# Design review: a minibinder against a Nif11 domain-containing protein

The target is a Nif11 domain-containing protein from Eubacteriales, possibly a single domain of it.

Target sequence: MDVGEKLEQLKNLSIADVSLKQRLLDTKTSETPLSDFCRIAREAGVELYEMDVVAFGEDSYAAMRRSTNGGGENAPLLKWENDAYEMFMAELEMI

Starting binder, 65 residues: MSLALQREIRKVLIDYLEENGIPYIIEPVDEDGELYALKYRTPDGELRILYFKKDGRIVRRVVIN

The two are predicted to dock like this:
């Protein structure tokens, strides 16, 4: 199961389990948000690790830029909001 | 994005690079010494640059093919 599929699985579990959803949302105020997020995912049966999340965001962004830039010089300035954790949390808040 | 998350992302990336023996450099990029660049090359040859401040805040990410 790739990282995108793991994140989708975690989202589906959170739809079915309000307690899990809330525990994930609560990581936003933790001193170690990413570590706590991944730990909670693993406790729920999703084998997600911190570097998976970091790399997924970077690889998704890089793929998007390659398709729009044709592999040349860097794209427009990055925004920190394109992090996979932040995008997942934003989706989670909407459900 | 919280500062804690931004510091965590940088730490996780550096730990990964070190654990896997991937060379990287960190250097100041502005006259003020307030902005740093973490530069590394992926196994498929892409240069990736993470710009960050002294306190750990991530300012910008760049991919160069």
């Amino acid at each position: 199961m790739d990282v995108g599929e793991k994140l989708e699985q975690l989202k589906n579990l959170s739809i079915a389990d309000v307690s899990l959803k809330q525990r994930l949302l609560d990581t936003k105020t933790s001193e170690t948000p990413l570590s706590d997020f991944c730990r909670i995912a693993r406790e729920a049966g999703v084998e997600l690790y911190e570097m998976d999340v970091v790399a997924f965001g970077e690889d998704s962004y890089a793929a998007m830029r390659r398709s729009t830039n044709g592999g040349g010089e860097n794209a427009p300035l990055l925004k920190w909001e394109n992090d996979a954790y932040e995008m997942f949390m934003a989706e989670l808040e909407m459900i | 994005m919280s500062l804690a998350l931004q510091r965590e992302i940088r730490k996780v990336l550096i730990d990964y690079l070190e654990e896997n023996g991937i060379p990287y450099i960190i250097e100041p990029v502005d006259e003020d010494g307030e902005l740093y660049a973490l530069k590394y090359r992926t196994p498929d040859g892409e240069l990736r640059i993470l710009y960050f401040k002294k306190d750990g805040r991530i300012v910008r990410r760049v991919v160069i093919n």

The site is largely helical. The binder's first helix lies along target Pro33, Leu34, Ser35, Met51, Val54 and Tyr85, while its third and fourth strands face a more charged stretch including target Glu58, Asp59, Tyr61 and Arg66. All structures and binding effects here are computed, and none has been tested experimentally. Each variant is made from the baseline, the best design so far, and compared with it.

## 1. L5F

Binder Leu5, in the first helix, rests against target Tyr85 and Glu86. With L5F in place, the binder is predicted to bind far more tightly, and this becomes the baseline. Phe5 keeps target Tyr85 and trades Glu86 for Pro33 and Leu34, suggesting that the larger ring better fills a hydrophobic patch.

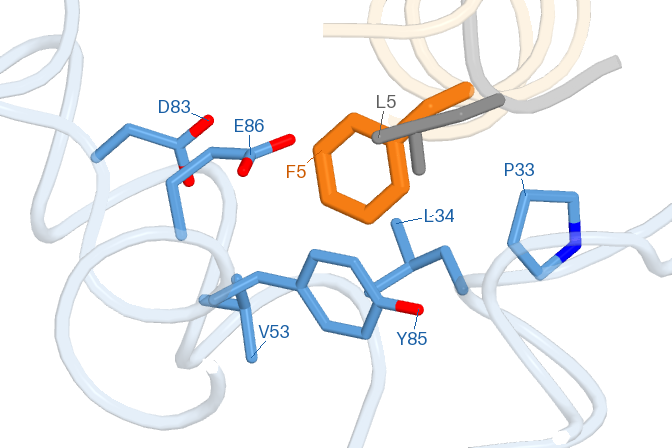
L5F beside target Pro33, Leu34 and Tyr85, with the old side chain gray, the new one orange and target residues blue. The close-ups each come from a single predicted structure, whose polar contacts are dashed; some don't hold up in repeat predictions, and the text doesn't count them.

## 2. F5W+Y16E+E46N+R61Q

Binder Phe5 occupies that patch, Tyr16 touches target Met51, and Glu46 and Arg61 form salt bridges with target Arg66 and Glu58. The predicted interface is far worse than the baseline's. No reliable pose emerges, so lost bridges and an oversized ring are only possible causes.

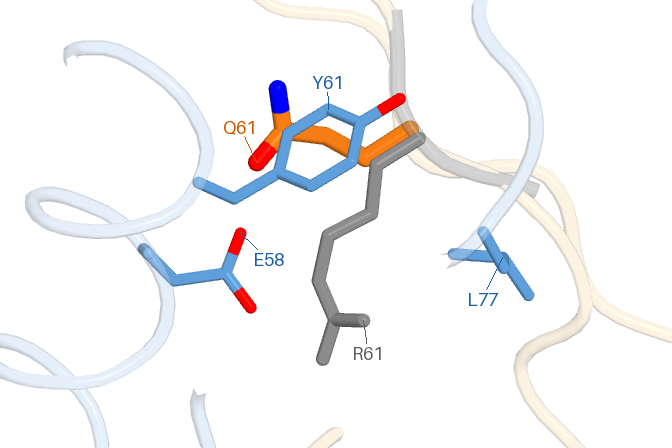
R61Q laid onto the baseline pose, near target Glu58, Tyr61 and Leu77.

## 3. E8L+R61E+I64R

Binder Glu8 hydrogen-bonds to the backbone of target Leu34 and Ser35, Arg61 pairs with target Glu58, and Ile64 has no stable contact. The computed verdict is strongly detrimental, with no dependable placement. Leucine's side chain cannot hydrogen-bond, and Glu61 may repel target Glu58.

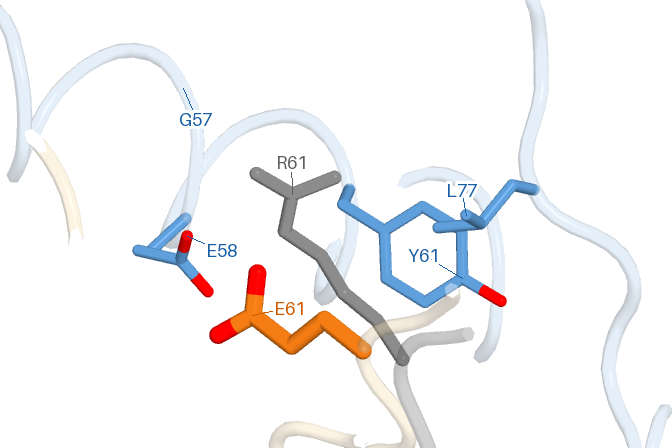
R61E laid onto the baseline pose, near target Glu58 and Tyr61.

## 4. V12T

Binder Val12 sits in the helix against target Glu50, Met51 and Val54. With V12T, the binder is expected to bind about as before, so the baseline stands. The similarly sized threonine keeps these neighbors, which apparently tolerate a hydroxyl.

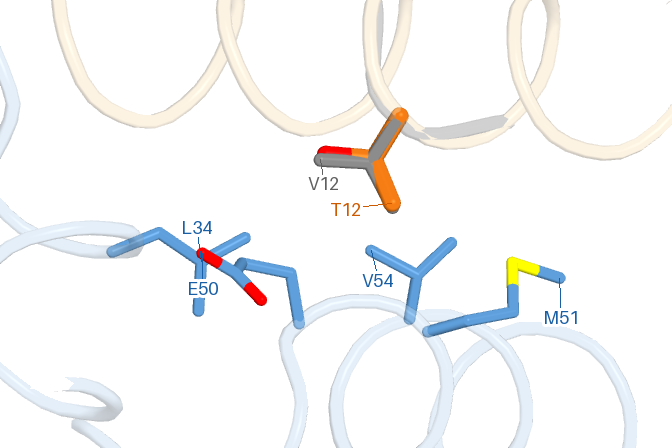
V12T beside target Glu50, Met51 and Val54.

## 5. F5L+Y51H+R60I+V63A

Binder Phe5 contacts the target's Pro33 patch, Tyr51 has no steady partner, Arg60 grazes target Glu73, and Val63 meets target Tyr61, Ala62 and Arg65. The modelled interface falls far below the baseline's. The pose shifts, and although Ile60 finds target Lys79, Leu5 misses target Leu34 and Ala63 loses contact. The smaller side chains at 5 and 63 plausibly cost packing.

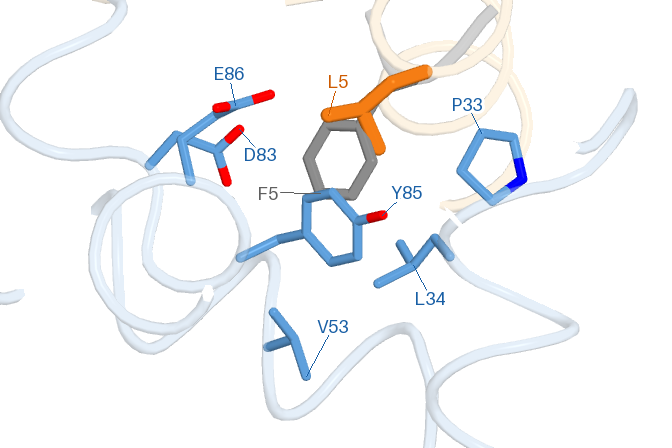
F5L beside target Pro33, Leu34, Tyr85 and Glu86.

## 6. I9E

Binder Ile9, in the helix, leans on target Val54. The prediction for I9E is detrimental. Glu9 still reaches that valine, but probably pays for putting a charge against a nonpolar surface.

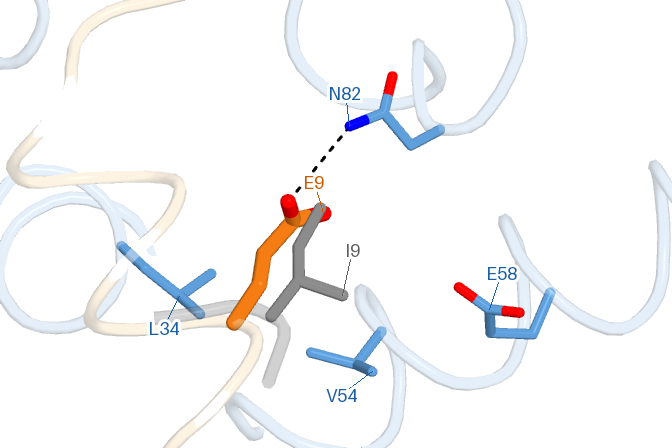
I9E near target Leu34, Val54 and Glu58.

## 7. A4P+E8D+R48Q+R61Y

Binder Ala4 touches target Glu31 and Pro33, Glu8 bonds to the target backbone, and Arg48 and Arg61 pair with target Asp59 and Glu58. With these mutations, predicted binding is far looser and the pose is unresolved. Proline may distort the helix, aspartate may be too short, and neither replacement for arginine can form a salt bridge.

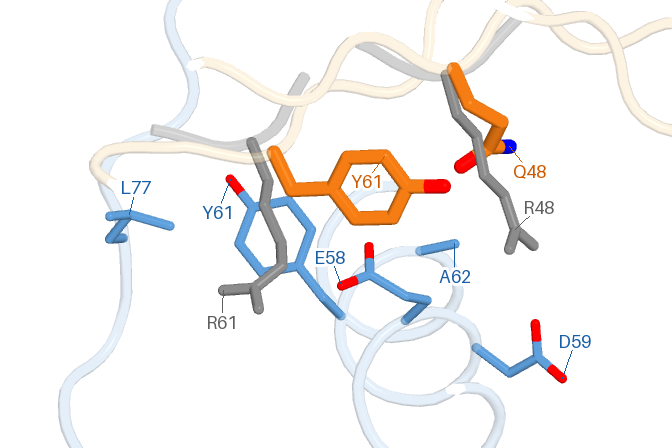
R61Y and R48Q laid onto the baseline pose, near target Glu58, Asp59 and Tyr61.

## 8. A4P+F5Y+E8D

Binder Ala4, Phe5 and Glu8 together cover the target from Glu31 to Ser35. The predicted interface is much poorer than the baseline's, without a trustworthy pose. Helix mutations alone thus appear sufficient to disrupt docking, though the proline, added hydroxyl and shortened acid cannot be judged separately.

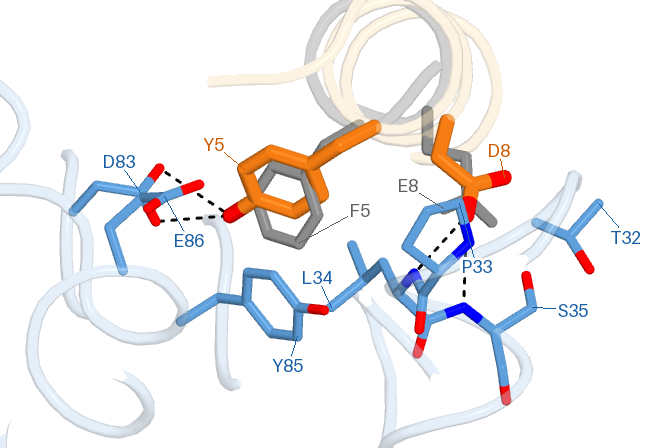
F5Y and E8D near target Pro33, Leu34, Ser35 and Tyr85.

## 9. F5L+V59D+N65W

Binder Phe5 meets target Pro33, Leu34 and Tyr85, Val59 has no lasting contact, and Asn65 brushes target Arg66. The computed verdict is detrimental. In a shifted pose, Trp65 lies against target Arg65 and Arg66 and Asp59 grazes target Trp80. Leu5 again misses target Leu34, a loss that may outweigh the new packing.

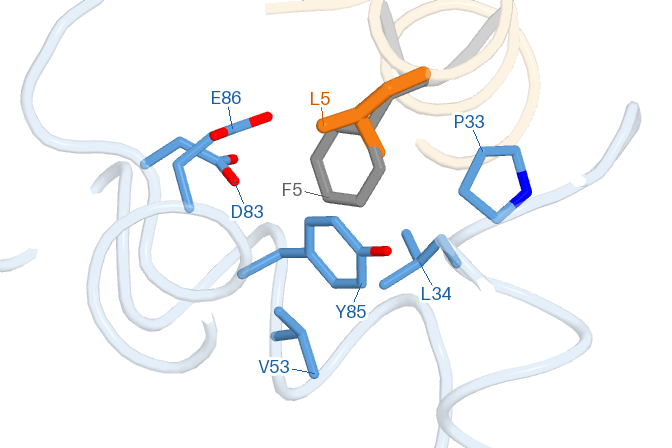
F5L near target Pro33, Leu34 and Tyr85.

## 10. R61F

Binder Arg61, on the fourth strand, bridges to target Glu58 and touches target Tyr61. With R61F, the binder is predicted to bind more loosely. Phe61 retains both neighbors and the backbone hydrogen bond to target Tyr61, and adds target Trp80. The salt bridge therefore seems worth more than the extra aromatic contact.

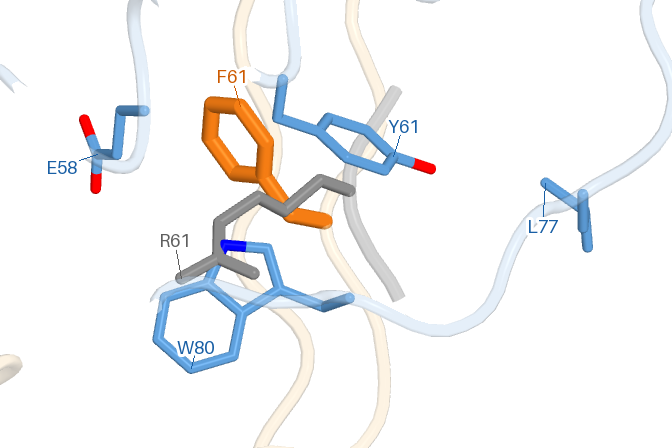
R61F beside target Glu58, Tyr61 and Trp80.

## 11. M1F+E46L+V62A

Binder Met1 touches target Asp83, Glu46 pairs with target Arg66, and Val62 skims target Tyr61. The modelled interface is far worse than the baseline's. Phe1 moves to target Asn82 and Glu86, Leu46 loses contact, and binder Arg48 switches from target Asp59 to Glu58. Disturbed charge pairing is a plausible contributor.

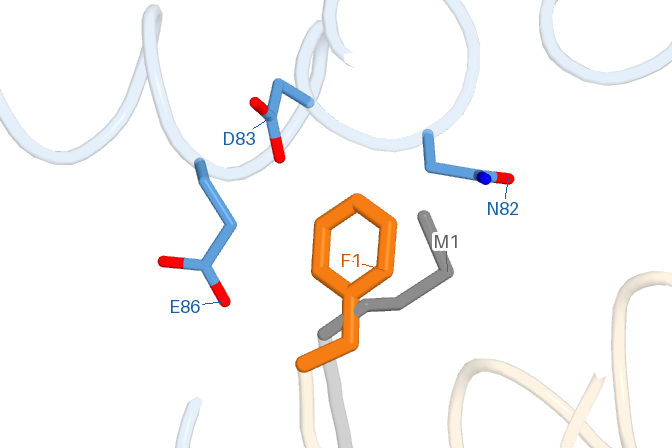
M1F near target Asn82, Asp83 and Glu86.

## 12. F5M+E8I+R48L+I58V

Binder Phe5 and Glu8 both touch target Leu34, Arg48 pairs with target Asp59, and Ile58 has no steady partner. The prediction is strongly detrimental, and the binder's placement is uncertain. Losing the ring, the hydrogen bonds or the salt bridge could each contribute.

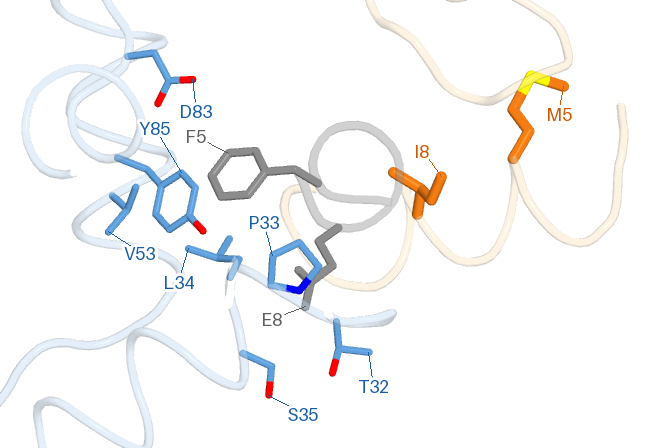
E8I and F5M laid onto the baseline pose, near target Pro33, Leu34, Ser35 and Tyr85.

## 13. I58A

Binder Ile58 sits in a loop without stable target contact. With I58A, the binder is expected to bind far more loosely. The pose shifts: Ala58 grazes target Trp80, and binder Ile9 and Val12 leave target Val54. Ile58 may support the binder's own shape, since its target contacts offer no explanation.

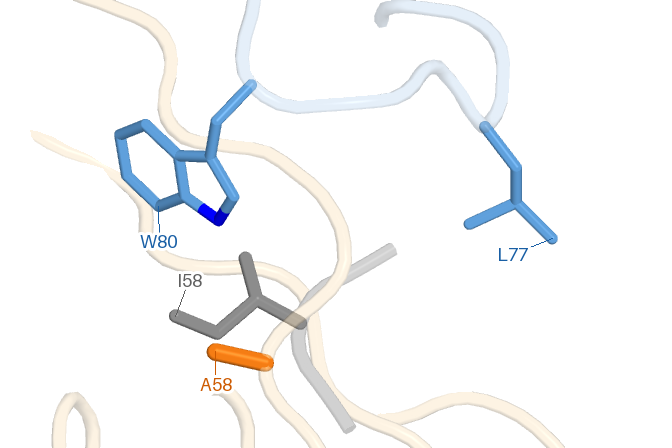
I58A near target Leu77 and Trp80.

## 14. E8Q+R10M+V12T

Binder Glu8 bonds to the backbone of target Leu34 and Ser35, Arg10 has no steady partner, and Val12 meets target Glu50, Met51 and Val54. The predicted interface is better than the baseline's, and all three mutations carry forward.

Gln8 keeps the backbone bonds and adds a hydrogen bond to target Ser35, while binder Arg60 gains a salt bridge with target Glu73. An amide can both donate and accept hydrogen bonds, which may suit this spot. V12T alone is neutral, pointing toward E8Q or R10M, but neither is isolated.

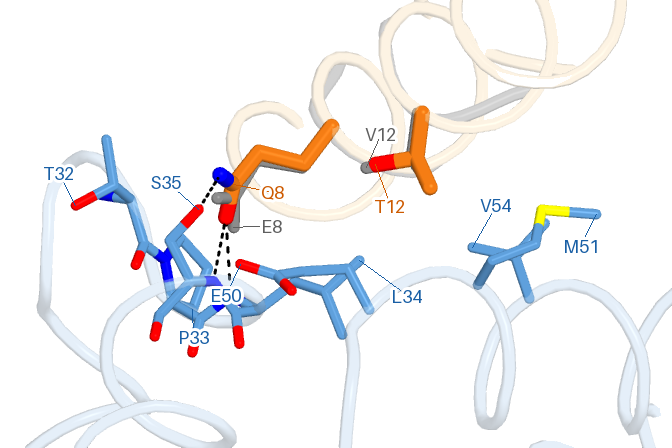
E8Q and V12T near target Leu34, Ser35, Glu50 and Val54.

## 15. T12Y+E18K+G33R+I64E

Binder Thr12 touches target Glu50, Met51 and Val54, whereas binder Glu18, Gly33 and Ile64 lack stable contacts. The computed verdict is beneficial, making this the baseline.

Tyr12 spans target Leu34 and Glu50. Glu64 lies against the like-charged target Glu73, whose bridge with binder Arg60 disappears. Lys18 and Arg33 make no steady contact but might complement the acidic target at a distance. Tyrosine packing may also help, though no single mutation can be credited.

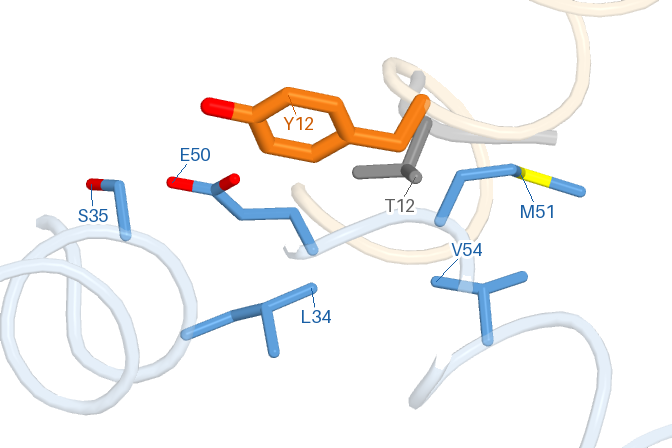
T12Y near target Leu34, Glu50, Met51 and Val54.

## 16. Q8F

Binder Gln8 rests on target Thr32 and Leu34 and hydrogen-bonds to target Leu34 and Ser35. With Q8F, predicted binding is far weaker, and no convincing pose remains. The ring cannot make those bonds and may be too bulky.

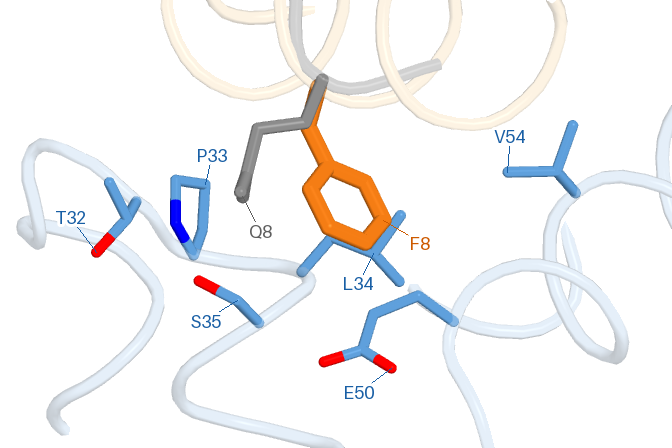
Q8F laid onto the baseline pose, near target Thr32, Leu34 and Ser35.

## 17. L50G

Binder Leu50, on the third strand, only brushes target Glu58. The modelled interface is much worse than the baseline's, with no reliable docking. So faint a contact hardly explains this; glycine may instead destabilize the binder's sheet.

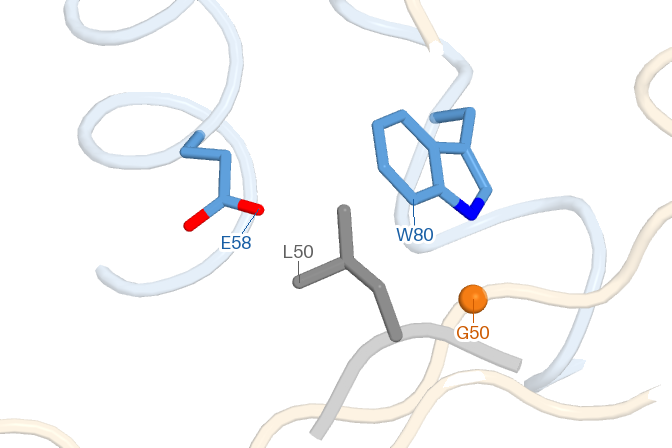
L50G near target Glu58 and Trp80.

## What this target wants from a binder

The best design is variant 15, which carries L5F+E8Q+R10M+V12Y+E18K+G33R+I64E relative to the start. Its interface is confidently modelled and predicted to be far better than the starting one.

Final sequence: MSLAFQRQIMKYLIDYLKENGIPYIIEPVDEDRELYALKYRTPDGELRILYFKKDGRIVRRVVEN

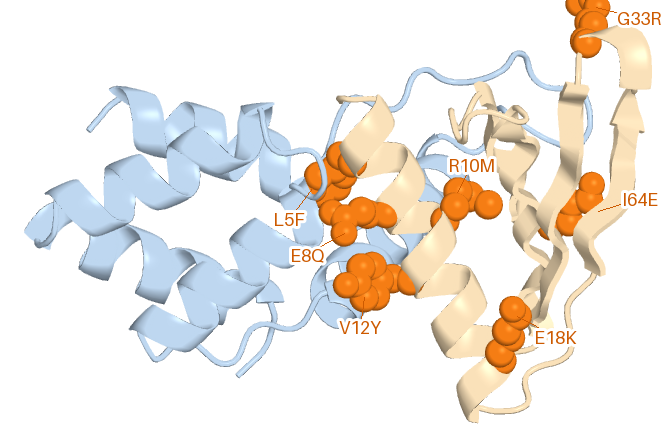
The final complex, with the target pale blue, the binder pale orange and side chains that differ from the start as orange spheres.

On the binder's helix, the predictions favor phenylalanine at position 5 against target Pro33, Leu34 and Tyr85, and glutamine or glutamate at 8 to bond with the backbone of target Leu34 and Ser35. They prefer nonpolar isoleucine to an acid at 9. Position 12 is more permissive, accepting valine, threonine and, in the best design, tyrosine.

On the strands, they favor arginine at binder position 61 opposite target Glu58. Keeping binder Glu46 and Arg48 paired with target Arg66 and Asp59, and Val63 against target Ala62, also looks prudent, although that evidence comes from combined mutations.

The predictions disfavor hydrophobic residues at binder position 8 and, less certainly, aspartate there or proline at 4, which appear only together. They also argue against trimming binder Leu50 or Ile58, which seem to matter despite having little direct contact with the target.